Student: What surface does this minibinder cover? The target is regulatory protein zeste from Petrolisthes, possibly just one domain of it.

Target sequence: MERTAPLSQTQRMALLNLIKERDSIVNNKSTAPVIIEAKKRTWEEIVVKFNALNPDQQPRSTKQLKRSYNHVKRKVKDEDREFKKKIKVTGGGCPPTAP

Starting binder: SELDRYARVIRKIADLNDVDAEAIRNYLVKIENGEYGNDRAADYFLEMIEDVAEDLIPDEPLARDLLRFVRRLRRRVRRRLAQ

The two are predicted to dock like this:
């Protein structure tokens, strides 16, 4: 069971910036083998650069950073879905309860 | 194919990564059938699917089943890499 402290907001933003700089590869929609290998190398670079920005802190693995990114993506998707539910509800704007 | 059972989980993985769900399914089918030419790419692709499927376990009933299926495929790929 692998448990580490969650990324701070500052660390999360640093990760997102590193990914944004490499968006064309990290988020490339192709499943071609050459692209899949490029994604692997790109994530290795992201991990090295992320840990270099945080030298006094616990180094993070590729899996930890990917998991953090996936959590951000899921939260964004979930929030967008909840927003769309709200705009479909008419009749005075009463907020929905938690699911 | 067993993959049809996991269609909803695969669509969530695809949506999260802005990739066509059919492309993910087709690559998994090719790997299942041994119809892939790049063992390292297949291994990493399966790792990518594992990582997202693990994160979906609380929310998707069949995510654990998909994870188990993908891990089985990955063992086959790794055996071929070892030859």
């Amino acid at each position: 069971m692998e448990r580490t402290a969650p990324l701070s907001q500052t660390q999360r933003m640093a990760l997102l910036n590193l990914i944004k700089e490499r968006d064309s590869i990290v988020n490339n929609k192709s499943t071609a083998p050459v692209i899949i290998e490029a994604k692997k190398r790109t994530w290795e670079e992201i991990v090295v650069k992320f840990n270099a920005l945080n030298p006094d802190q616990q180094p993070r693995s590729t899996k930890q950073l990917k998991r953090s990114y996936n959590h951000v993506k899921r939260k964004v998707k979930d929030e967008d879905r909840e927003f769309k539910k709200k705009i479909k509800v008419t009749g005075g704007g009463c907020p929905p309860t938690a699911p | 194919s067993e993959l049809d059972r996991y269609a909803r989980v695969i669509r969530k993985i695809a949506d999260l990564n802005d990739v066509d769900a059919e492309a993910i399914r087709n690559y998994l089918v090719k790997i299942e059938n041994g119809e892939y030419g790049n063992d390292r790419a297949a291994d990493y692709f399966l790792e990518m699917i594992e990582d997202v499927a693990e994160d979906l376990i609380p929310d998707e009933p069949l995510a654990r089943d998909l994870l188990r299926f993908v891990r089985r495929l990955r063992r086959r790929v790794r055996r071929r890499l070892a030859q």

Tutor: It covers two regions of the target. One includes a loop bearing Lys29 and Thr31, then a helix with Pro33, Ile36 and Glu37. The other is a helical face rich in positive charge, from Lys63 to Lys77. All structures and binding effects here are computed, not measured.

Student: What does V19D do, in the binder's loop after helix 1?

Tutor: The modelled interaction gets weaker than in the parent sequence, meaning the best design so far. Val19 rests against the target's Lys29. Aspartate might seem a natural partner for lysine, but the mutant has no reliable placement on the target. Nonpolar contact may matter more here than charge.

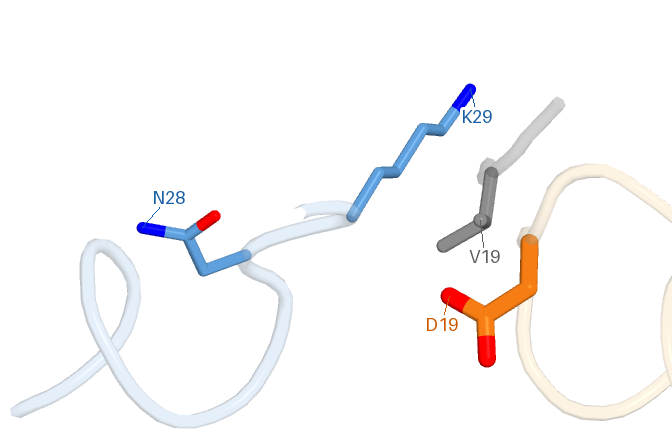
V19D beside the target's Asn28 and Lys29, with the old side chain gray, the new one orange and target residues blue. In every panel, a dashed line is a polar contact in that particular model; only those that persist from model to model count as bonds in the text.

Student: And E47I, in helix 3?

Tutor: That is a predicted loss. Glu47 only grazes the target's Lys66, and with isoleucine the binding arrangement becomes uncertain. An acid may suit these positive surroundings even without a steady salt bridge.

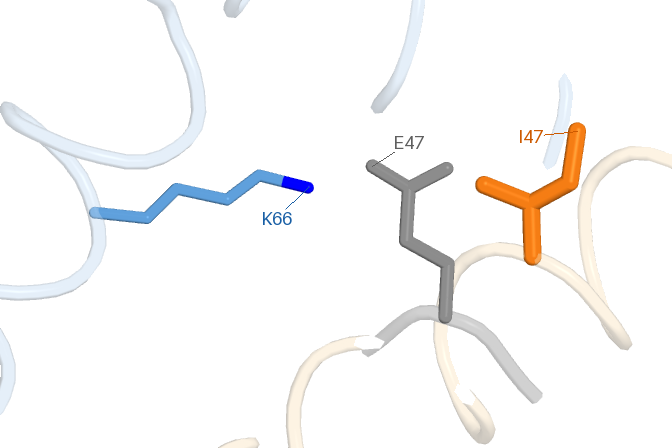
E47I with the target's Lys66.

Student: How does L56Y fare, further along that helix?

Tutor: The modelled interface deteriorates sharply. Leu56 makes only marginal contact with the target's Arg74, and the tyrosine mutant cannot be placed with confidence. The ring may be too bulky, though the contacts do not establish that.

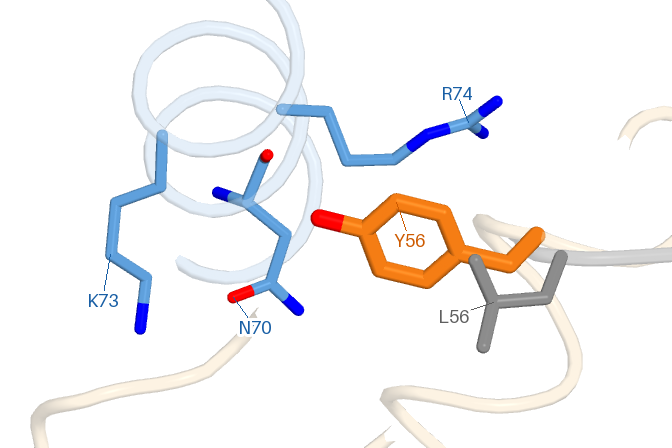
L56Y laid onto the parent sequence's pose, with the target's Asn70, Lys73 and Arg74.

Student: What about N38T, in the loop before helix 3?

Tutor: It is a poorer predicted binder. Asn38 lies against the target's Pro33 and hydrogen-bonds to Glu37, whereas threonine leaves no dependable pose. Its branching close to the backbone might fit this loop badly.

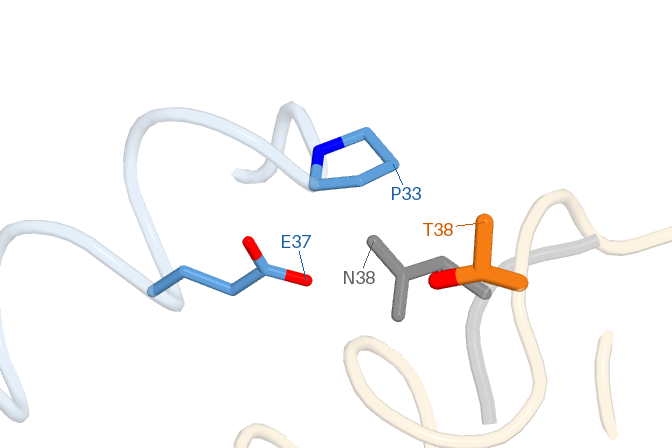
N38T with the target's Pro33 and Glu37.

Student: What happens with D18S, in the first loop?

Tutor: The modelled interface improves. Asp18 forms a salt bridge with the target's Lys77; serine gives that up and lightly brushes Asn27, Asn28, Lys29 and Lys73. I infer that a small, uncharged residue settles more easily beside the target's loop. D18S joins the parent sequence.

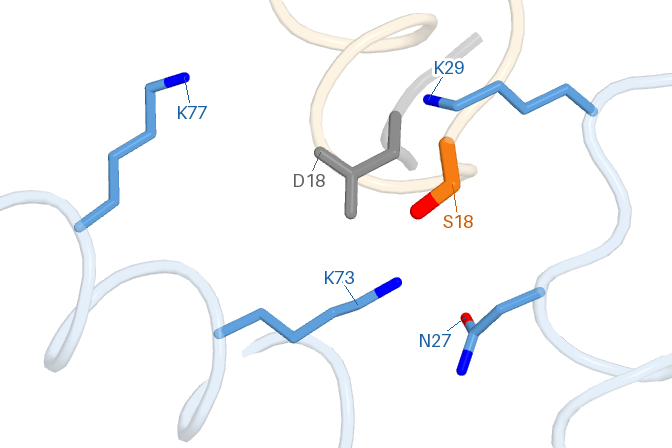
D18S with the target's Asn27, Lys29, Lys73 and Lys77.

Student: And D59E, in the loop after helix 3?

Tutor: It brings a large predicted gain and is carried forward too. Both acids form a salt bridge with the target's Arg74, but glutamate reaches one carbon further, perhaps letting the binder sit more comfortably. The binder's Leu16 also shifts its packing from the target's Lys73 to Asn70. The gain comes even though the binder's Lys12 now lies near Arg74, a like charge.

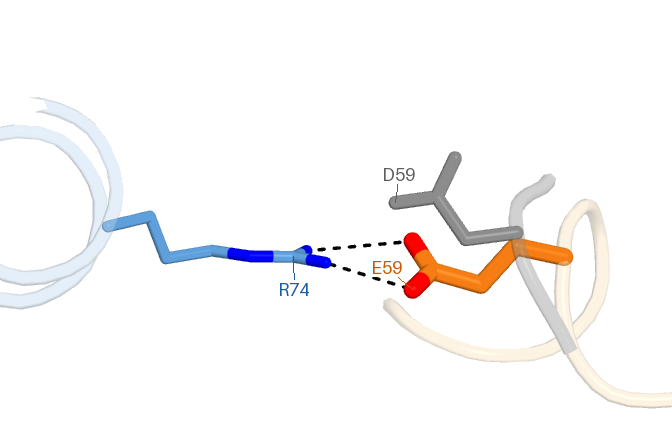
D59E with the target's Arg74.

Student: What does I24A do in helix 2?

Tutor: The modelled interaction gets stronger. Ile24 has no consistent contact with the target, and alanine just skims Thr31. Elsewhere, the binder's Ser18 gains a backbone hydrogen bond with the target's Lys39, and its Met48 packs against Ile36. Removing bulk may let the surfaces settle together. The parent sequence now carries D18S, D59E and I24A.

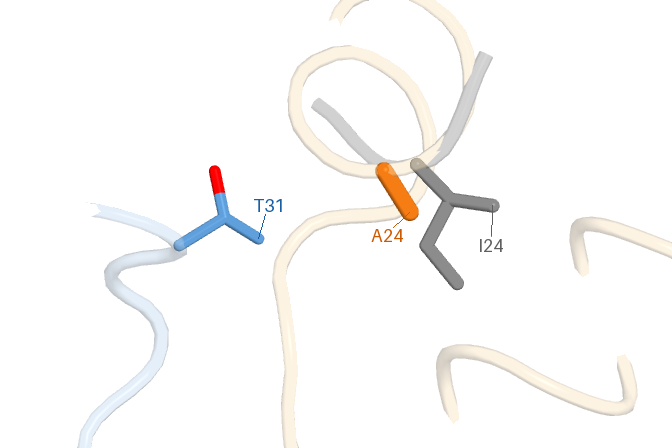
I24A with the target's Thr31.

Student: Then what about A24K at the same position?

Tutor: A predicted loss follows, so alanine stays. Lysine touches the target's Thr31 as faintly as alanine does, and the binder's Met48 loses its contact with Ile36. Since both isoleucine and lysine trail alanine, size is a plausible reason.

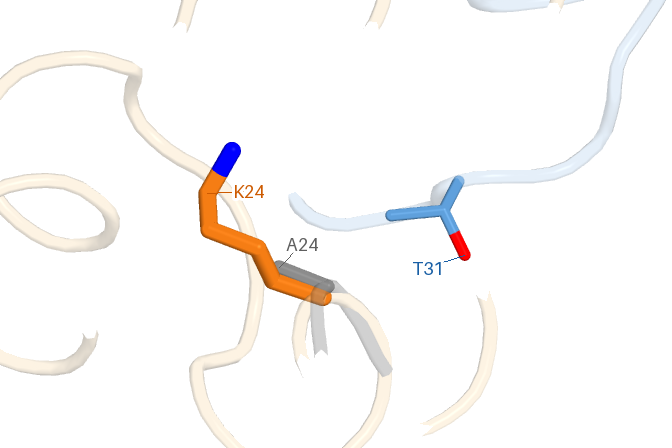
A24K with the target's Thr31.

Student: How does V19E compare with the parent sequence?

Tutor: It is a much poorer predicted binder. Val19 now sits against the target's Thr31, and with glutamate no trustworthy pose emerges. Both acids fare badly here despite their different lengths, which suggests a cost to putting negative charge where valine packs.

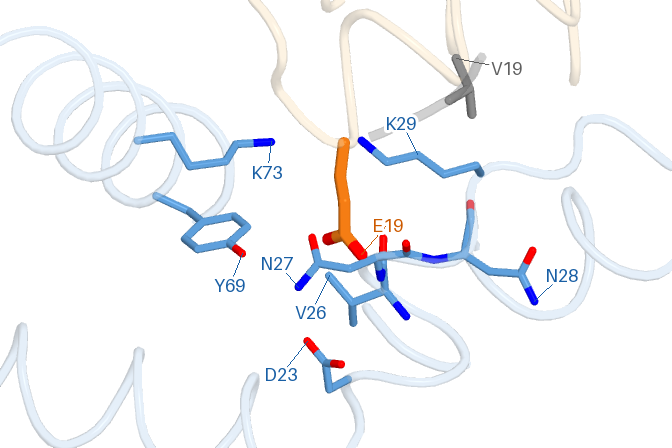
V19E laid onto the parent sequence's pose, with target residues including Asp23, Asn27, Lys29 and Lys73.

Student: And S18G next door?

Tutor: The modelled interaction is essentially unchanged, and serine stays. In the current parent sequence, Ser18 hydrogen-bonds to the target's Asn27 and Lys73 and has the backbone bond with Lys39. Glycine keeps only glancing contacts, while the binder's Val19 picks up packing against Lys29. So the earlier gain probably owes more to removing aspartate than to serine's hydroxyl.

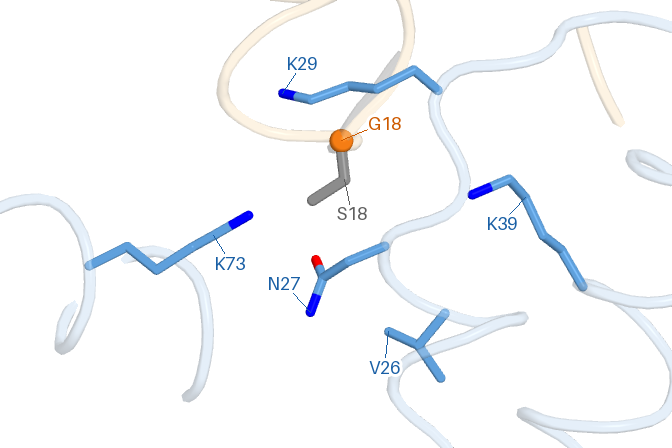
S18G with the target's Val26, Asn27, Lys29, Lys39 and Lys73.

Student: What comes of Y27F, in helix 2?

Tutor: There is no clear predicted gain or loss, so it is not kept. Tyr27 by now only brushes the target's Thr31, Pro33 and Ile36, and phenylalanine brushes Thr31 alone. The binder's Met48 also leaves Ile36. Neither that contact nor the tyrosine hydroxyl seems essential.

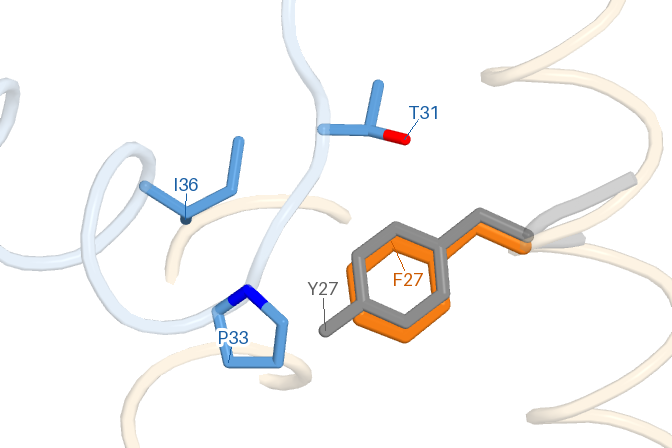
Y27F with the target's Thr31, Pro33 and Ile36.

Student: And A24S?

Tutor: The modelled interface holds about level, and alanine remains. Serine has the same faint contact with the target's Thr31. The binder's Val19 gains packing against Lys29, while Met48 again loses Ile36, so that lost contact alone is unlikely to explain the lysine result. Small size at position 24 fits all the variants better.

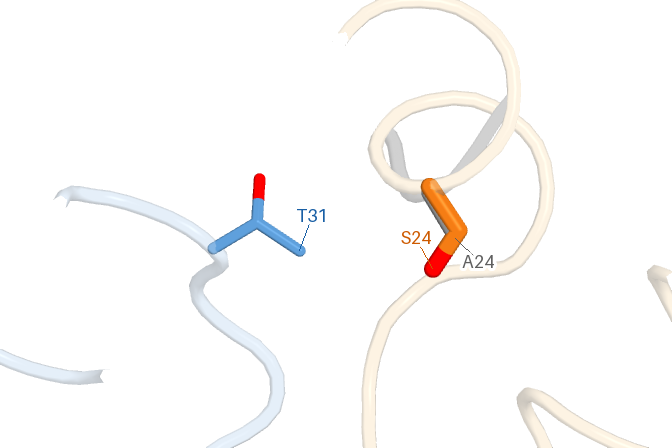
A24S with the target's Thr31.

Student: What does A41E do, early in helix 3?

Tutor: The modelled interaction gets far weaker. Ala41 nestles against the target's Pro33 and Ile36. Glutamate keeps only the Pro33 packing and brings its charge close to the target's Glu37. Its neighbours suffer too: the binder's Asn38 loses Pro33 and Glu37, and Tyr44 loses Lys39. A new backbone hydrogen bond between the binder's Asn17 and Lys39 does not compensate. Crowding or repulsion could be responsible.

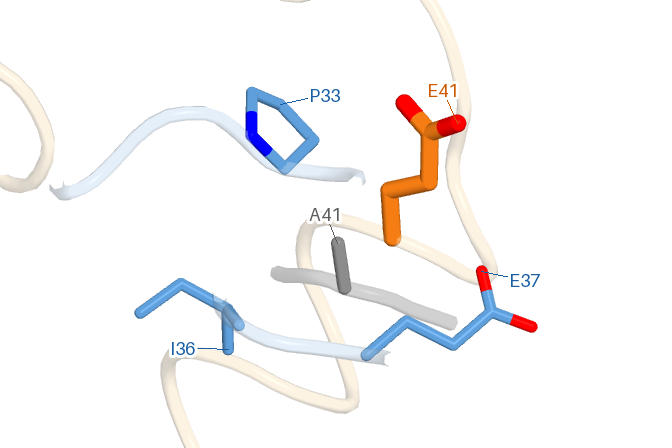
A41E with the target's Pro33, Ile36 and Glu37.

Student: How about A23N, in helix 2?

Tutor: The predicted loss is large. Ala23 packs against the target's Thr31; asparagine does too, and adds a hydrogen bond to the backbone of Lys29. But the binder shifts. Its Asp20 gains a salt bridge with the target's Lys39, and Val19 and Tyr27 gain packing, while Ser18 loses its hold on Asn27 and Lys39. The larger side chain probably forces a less favorable fit, whatever contacts it adds.

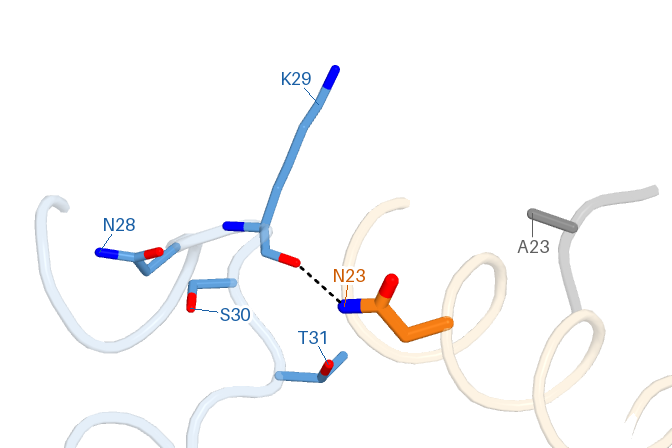
A23N with the target's Asn28, Lys29, Ser30 and Thr31, the parent binder laid onto the mutant's pose.

Student: What happens with N38K?

Tutor: It is about as good a predicted binder as the parent sequence, which keeps Asn38. Lysine preserves packing against the target's Pro33 but drops the hydrogen bond to Glu37. The binder's Arg40 loses its salt bridge with Glu37, while Ala41 gains packing there. The hydrogen bond thus looks dispensable, and threonine's earlier loss may reflect its shape.

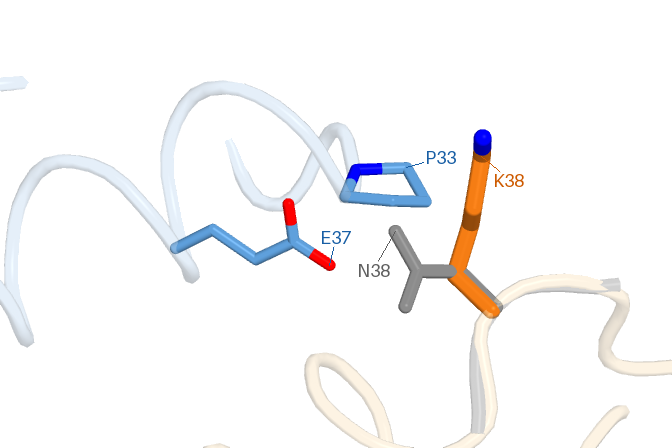
N38K with the target's Pro33 and Glu37.

Student: And L16K, in helix 1?

Tutor: The modelled interaction stays much the same, so leucine is retained. Leu16 packs against the target's Asn70 and Arg74, with a backbone hydrogen bond to Lys73. Lysine makes both its packing and its backbone bond with Asn70. The binder's Lys12 is no longer close to Arg74, but salt bridges from its Asp51 to Lys63 and Glu59 to Arg74 disappear. These changes may offset each other, though the contacts leave the result unclear.

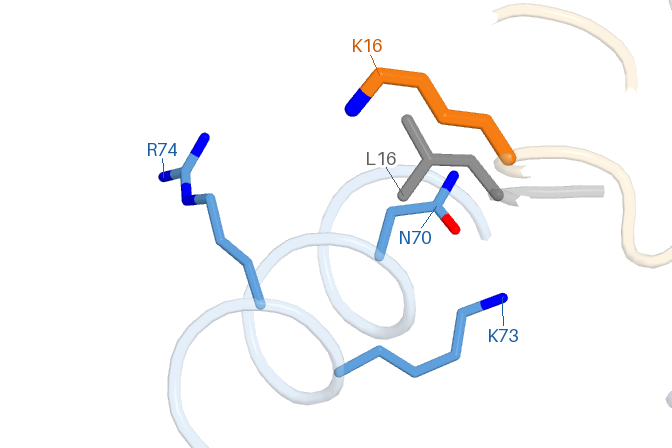
L16K with the target's Asn70, Lys73 and Arg74.

Student: What does A41Q do?

Tutor: The modelled interface deteriorates markedly. Glutamine packs against the target's Pro33 and Glu37 and hydrogen-bonds to Pro33's backbone, but gives up alanine's contact with Ile36. The binder's Asn38 and Tyr44 lose the same contacts as with glutamate. Since glutamine is uncharged, bulk is the likelier shared cause.

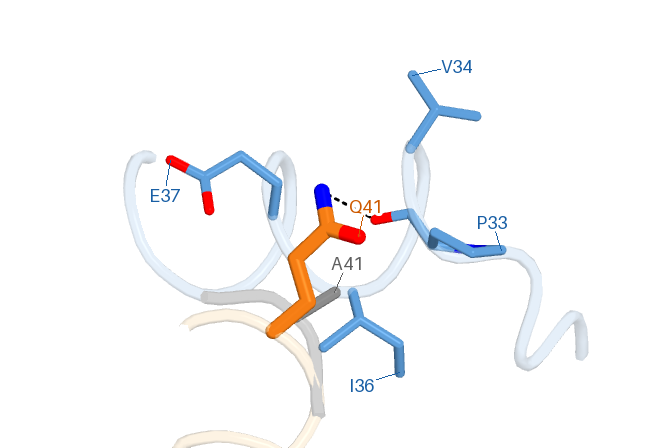
A41Q with the target's Pro33, Val34, Ile36 and Glu37.

Student: Which design comes out best overall?

Tutor: The one carrying D18S, D59E and I24A. It is a far better predicted binder than the starting design, with a confidently modelled interface.

Final binder: SELDRYARVIRKIADLNSVDAEAARNYLVKIENGEYGNDRAADYFLEMIEDVAEDLIPEEPLARDLLRFVRRLRRRVRRRLAQ

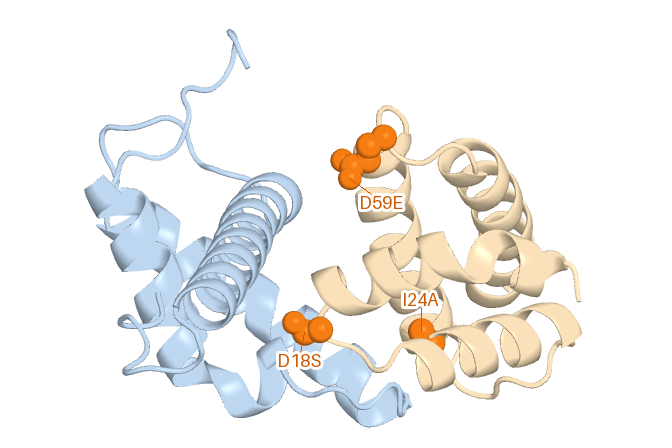
The whole final complex, with the target pale blue, the binder pale orange and side chains that differ from the start as orange spheres.

Student: So what does this target want from a binder?

Tutor: The predictions favor a close fit around the target's Thr31, Pro33 and Ile36. On the binder, that means valine at 19, alanine at 23 and 41, and alanine or serine at 24. Position 18 suits a small, uncharged residue, and 38 accepts asparagine or lysine. The binder's Tyr44, Phe45 and Met48 cover Ile36, although no replacement tests them directly.

Along the target's positive helix, the predictions favor acids, especially glutamate over aspartate at binder position 59, facing Arg74. The binder's Asp51 and Glu54 pair with Lys63, and Asp55 with Arg67, though these are also untested. Leucine or lysine serves at 16.

The predictions disfavor acids at binder positions 18 and 19, larger side chains at 23, 24 and 41, threonine at 38, isoleucine in place of Glu47 and tyrosine in place of Leu56. At the tight positions, an extra hydrogen bond does not appear to repay the bulk that comes with it.